# Design review: a minibinder for a PspA-associated domain-containing protein

The starting design was a helical minibinder of 85 residues, modeled with its second and third helices against a PspA-associated domain-containing protein.

Target sequence: MIIRIMGEGQFDVENVDQDLLQKYDNQVEDAVNAGNEEAARTALKALHEYVTANGKAVADDYLGSSDVVIPFVDATLAEIAELLTGEGFIPDPA

Starting design: QNEFDKVIKKLFKIFFERVKELGFENYRFFINIFLDLVETYSKPLEKGIISLEEFEKAFLKEELTILEIFEKRRIKRRKKKKQSQ

Backbone model:
Amino acid sequence: MIIRIMGEGQFDVENVDQDLLQKYDNQVEDAVNAGNEEAARTALKALHEYVTANGKAVADDYLGSSDVVIPFVDATLAEIAELLTGEGFIPDPA
Amino acid sequence: QNEFDKVIKKLFKIFFERVKELGFENYRFFINIFLDLVETYSKPLEKGIISLEEFEKAFLKEELTILEIFEKRRIKRRKKKKQSQ
């Protein structure tokens, strides 16, 4: 699965802890649903940091498309909420 | 020498025509997405790792994929809102 982190690039997350990835994604969703902008921004930053630190950055010549798009760390609450469907950014496991 | 500029203008037109067609209104947000894609693909282009043709194809595919992801999410949200009424 290829995640685009806006402002940071594309990352392969096949080998990260999938439960922890989902936990970070859920924290963003929970903060947005609560209408808490500071919590949502903090959670979004944490998700960015987890993916960039633990994912494998794609090669410079990688030309494949993204499966998931996570907005810029400075996205507004309205921008984050508009992109969520109550499932977060990352598809739930079956 | 201006072939890069021609490609960028073409990609910008295609992206924002699609943004408008899909009815997205937060143009500042989508401008920032476009600029992030320029940065993404300009790096390997400047290094000579990819050609301008490869730049254009990859950029176009990704910019349209991003809009498809956002449109699918918006459709799901509209269905959820109607069902809850």

All structures were computed, and every verdict on binding is a prediction from the modeled interface, not a measurement.

Binder D36 and E62 both formed salt bridges with target R4. The end of helix 2 and the following loop met target D60, D61 and L63, while the later turns of helix 3 lay along target A81 to F89. Each mutant was made from the running best, initially this design, and compared with it.

## Helix 3 and the preceding loop

I50F with E62R ranked far lower. Loop residue I50 had rested on target D61 and L63, and E62, in helix 3, had engaged target R4 and S66. The mutant could not be placed reliably. Repulsion between the new arginine and target R4 was a plausible cause, although I50F may have contributed.

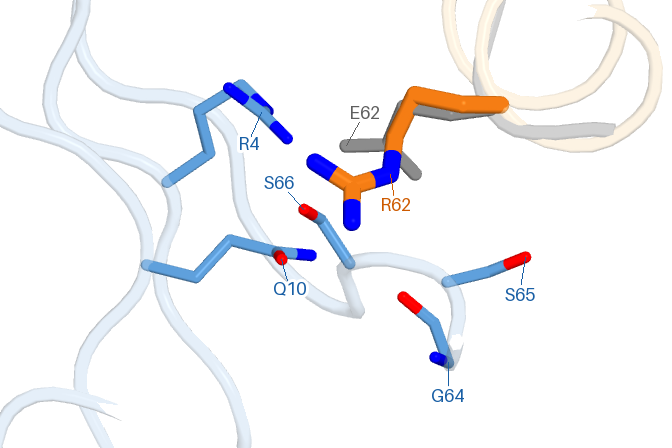
E62R laid onto the earlier pose, with the old side chain gray, the new one orange, and target residues including R4 and S66 blue. These views use one predicted model apiece and draw its polar contacts as dashes; a bond that most other predictions lack is treated as absent in the text.

E62Y with R73K, both in helix 3, underperformed by a wide margin in silico. The tyrosine met target L63, G64 and S65 in place of R4 and S66, while the lysine still reached target L83, T85 and the F89 backbone. The lost salt bridge seemed the likelier cost.

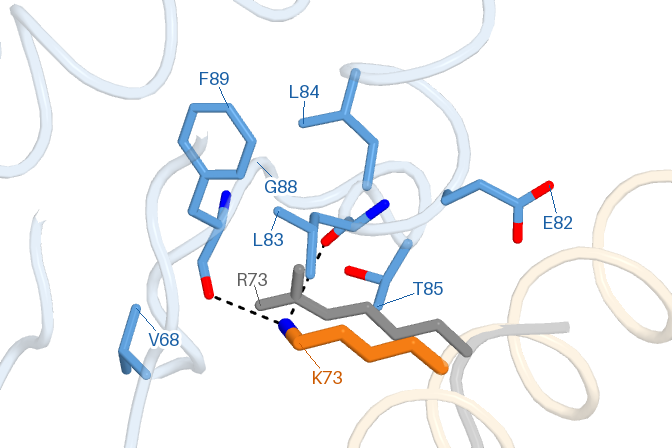
R73K beside target L83, T85, G88 and F89.

## The target surface from F72 to F89

F16M with N32A was predicted to be neutral. Position 16, in helix 1, made no lasting target contact with either side chain, and alanine at 32, in helix 2, touched target F72 as asparagine had. Binder D36 lost its salt bridge to target R4 without an evident net penalty.

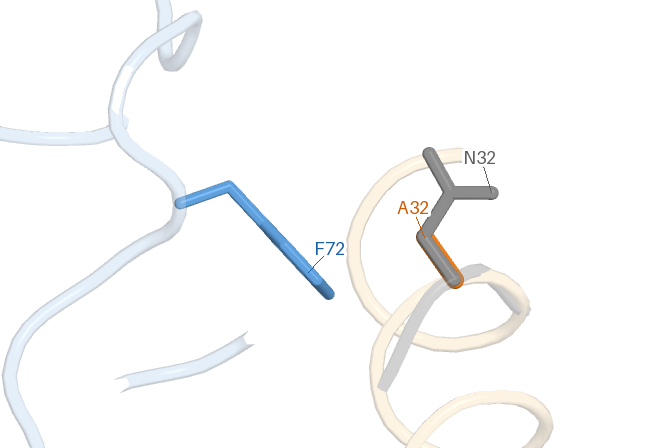
N32A next to target F72.

F29L with I49F ranked about level with the start. In helix 2, the smaller leucine retained target E79 and L83 but no longer reached P71. In the loop, phenylalanine lay against target D61 just as isoleucine had, suggesting some latitude in hydrophobic shape at both positions.

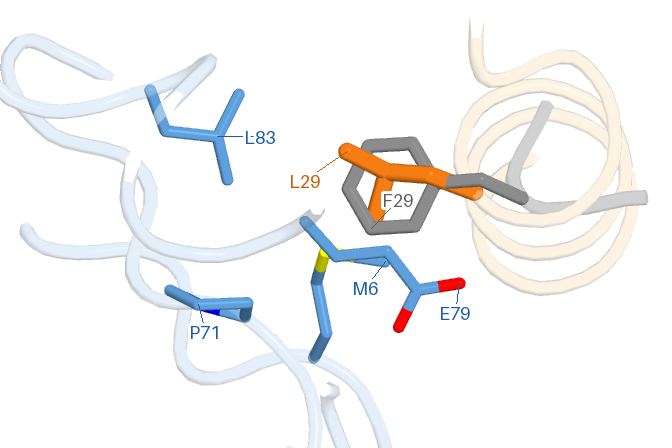
F29L among target M6, P71, E79 and L83.

N26E with R73E left predicted affinity essentially unchanged. Loop residue 26 exchanged a hydrogen bond to target E79 for a close approach of like charges. Glutamate at 73 stayed against target L83 and T85 but made none of arginine's backbone hydrogen bonds. The contacts did not explain why this was tolerated.

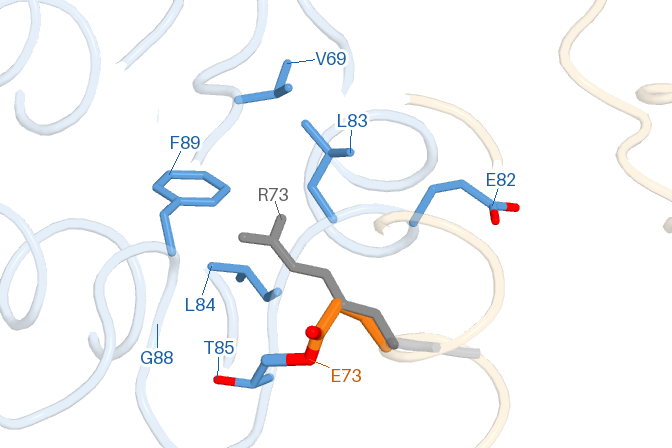
R73E near target L83, T85 and F89.

R73K alone was predicted to stabilize the complex and became the running best. Lysine hydrogen-bonded to the target backbone at G88 and F89, where arginine had used L83 and F89, and binder R77 gained a salt bridge to target E82. The shorter cation may have fitted this target loop better. The result also pointed to E62Y as the liability in the earlier pair.

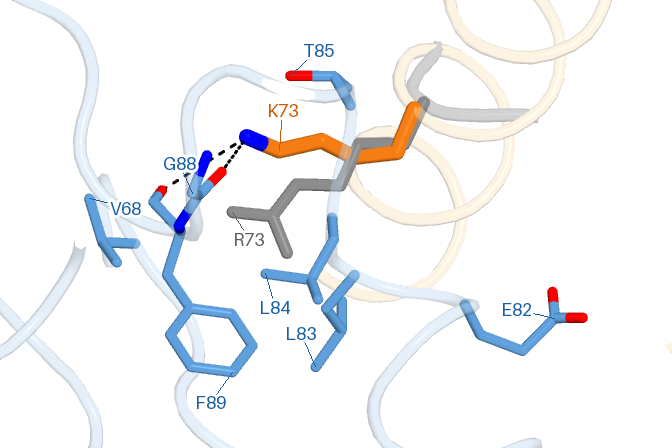
R73K with target E82, L83, T85, G88 and F89.

K73R with R77F, both in helix 3, ranked lower. The restored arginine lacked the bond to target G88. Phenylalanine at 77 touched only target T85, giving up the E82 salt bridge and backbone bonds to A81, E82 and L84, which its ring cannot make. Because the pair also undid a favorable mutation, the share due to R77F was unclear.

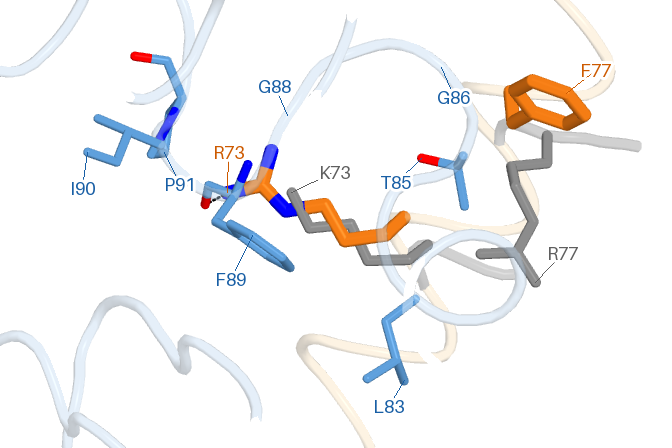
K73R and R77F along target L83, T85, G88 and F89.

## Around target R4 and S65

K61N, in helix 3, made no appreciable difference in silico. Lysine had leaned on target S65, and asparagine hydrogen-bonded to it instead, apparently an even trade. The running best kept K61.

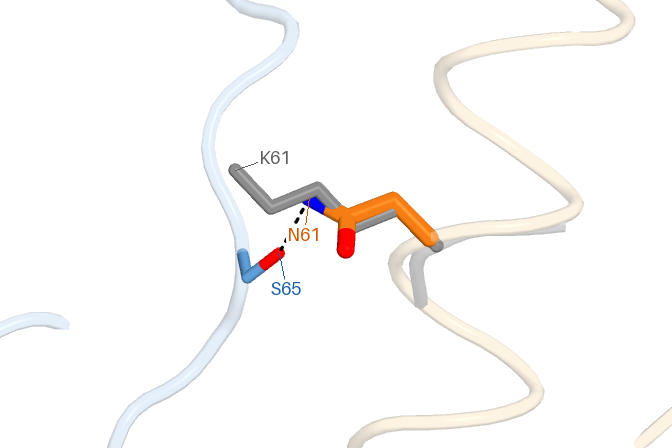
K61N beside target S65.

E62W was predicted to destabilize the complex severely. Tryptophan spread over target L63 through S66 and bonded to the backbone of L63 and G64, but the salt bridge to target R4 and the hydrogen bonds to S66 disappeared. This single mutation suggested that broader packing could not replace the carboxylate's polar interactions.

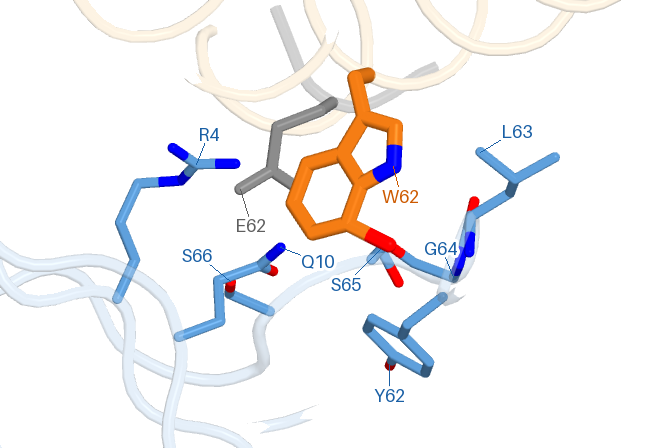
E62W with target R4 and the loop from Y62 to S66.

I66V, in helix 3, underperformed in silico. Isoleucine had only grazed target R4 and V69, whereas valine settled against V69. Binder F70 shifted from target E82 to V69, and binder E54 lost target L63. The smaller side chain may have changed how the helix sat, but the contacts gave no clear cause.

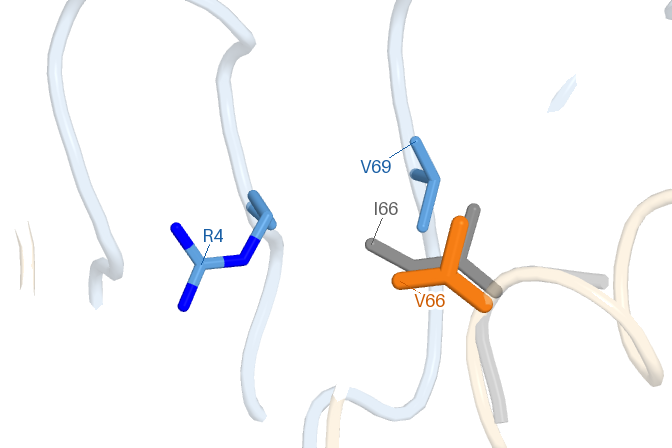
I66V near target R4 and V69.

I33P with E62K was predicted to be strongly deleterious, and no dependable pose emerged. Binder I33 had contacted target M6. Proline could have distorted helix 2, and lysine at 62 reversed the charge facing target R4, so either might have been responsible.

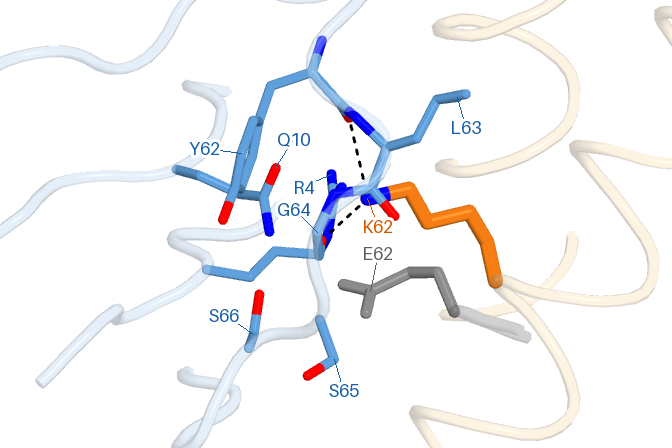
E62K near target R4, Q10, L63 and S66.

K61Q with E62K ranked far below the running best. These neighbors had contacted target S65, R4 and S66, but the mutant's placement was too uncertain to assign new contacts. Since an amide at 61 had been tolerated, the charge reversal was the stronger suspect.

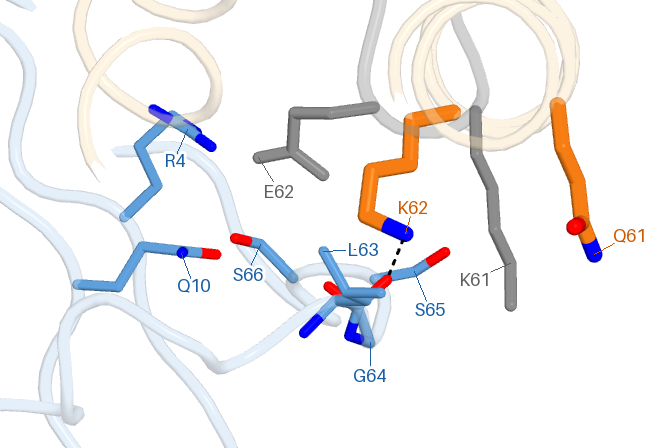
E62K and K61Q beside target R4, S65 and S66.

For D36N with E62K, predicted affinity was far lower, again without a trustworthy pose. D36, in helix 2, had contacted target M6, G7 and F72 as well as R4. The pair removed both acidic partners of target R4, which probably explained the loss. The running best still carried only R73K.

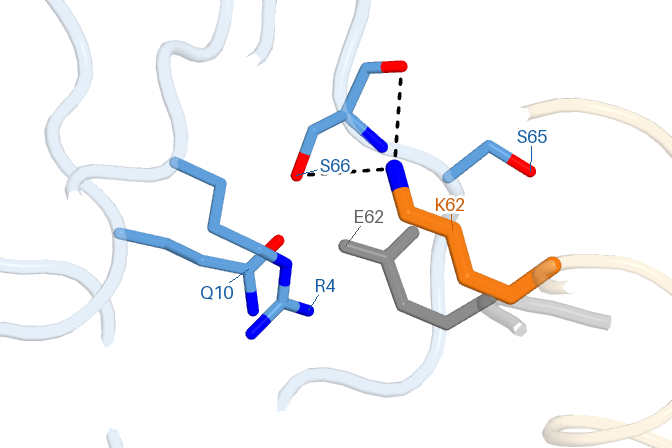
E62K with target R4, Q10, S65 and S66.

## The target loops at T85 and D61

N32A with K76V outperformed the running best in silico, and both mutations were carried forward. Alanine kept its contact with target F72, which binder F29 now also reached. Valine, in helix 3, stayed on target T85 but gave up lysine's salt bridge to E87. Better nonpolar packing may have outweighed that loss, though neither mutation was tested alone.

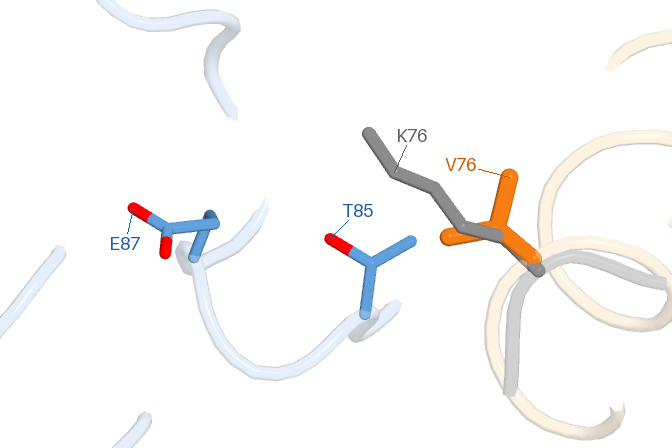
K76V beside target T85 and E87.

I49L with K80E ranked far higher and became the running best. Leucine preserved the loop's contact with target D61. Late in helix 3, glutamate remained against target T85 while the backbone hydrogen bond moved from T85 to G86. Binder K73 regained a bond to target G88, and binder R77 added contact with target T85. A closer fit along this target loop was plausible, but the gain could not be assigned to either mutation.

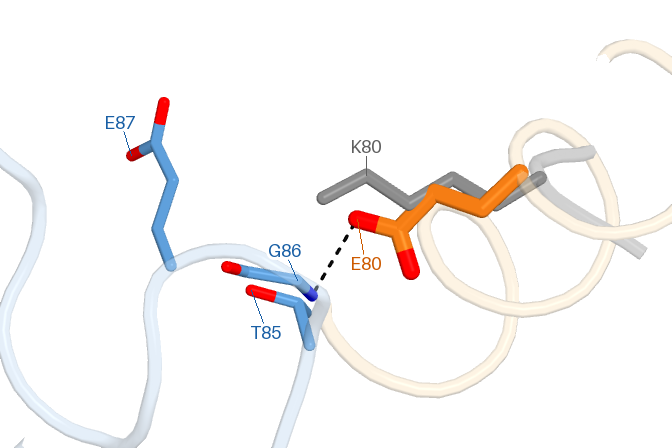
K80E with target T85, G86 and E87.

I50M with A58R was predicted to destabilize the complex greatly. Loop residue I50 and helix 3 residue A58 had both sat against target L63. Arginine kept that contact, but methionine had no persistent partner, and binder Y41 also lost target L63. Together, the longer side chains probably disrupted a compact hydrophobic cluster.

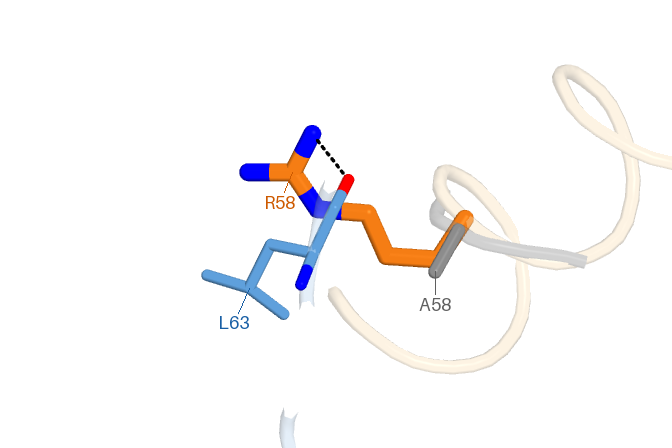
A58R next to target L63.

L49D with K61Q ranked much lower. Aspartate replaced leucine's packing on target D61 with a nearby negative charge. Glutamine hydrogen-bonded to target S65, which lysine had only brushed, while binder F70 and R77 lost contacts with target E82. Repulsion at the acidic target loop was a reasonable inference, although L49D was not isolated.

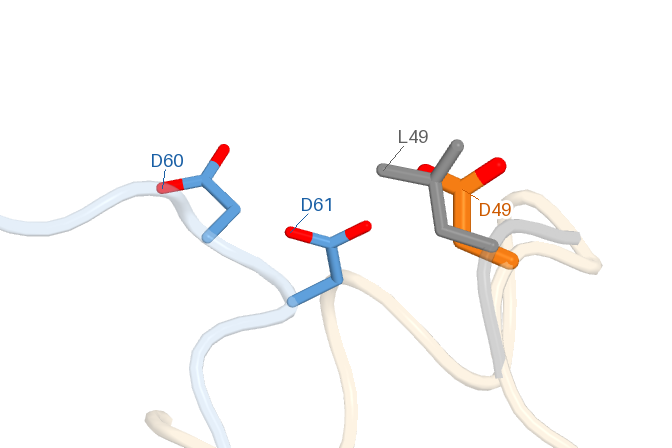
L49D near target D60 and D61.

## The whole interface

The best design overall carried N32A, I49L, R73K, K76V and K80E. It ranked far higher than the start, and its interface was predicted with confidence.

Final design: QNEFDKVIKKLFKIFFERVKELGFENYRFFIAIFLDLVETYSKPLEKGLISLEEFEKAFLKEELTILEIFEKKRIVRRKEKKQSQ

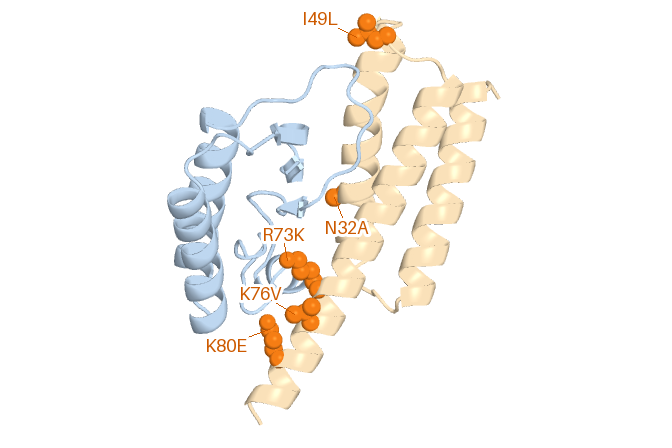
The final complex, with the target pale blue, the binder pale orange, and side chains that differ from the start as orange spheres.

The predictions most clearly favored glutamate at binder position 62, paired with target R4 and S66. Every mutant with an aromatic or basic residue there ranked far lower. Binder D36 and T40 supplied further polar contacts to target R4, and isoleucine was preferred to valine at 66.

Around target D61 and L63, the favored binder surface was largely nonpolar: Y41, L49, I50 and a small A58. Along target A81 to F89, it combined lysine rather than arginine at 73 with F70 and V76 for packing, and R77 and E80 for backbone hydrogen bonds. Binder positions 29, 32 and 61 appeared more forgiving.

Beyond replacing E62, the predictions argued against an acid at 49, longer side chains at 50 and 58, proline at 33 and phenylalanine at 77, although each of these cautions rested on paired mutations.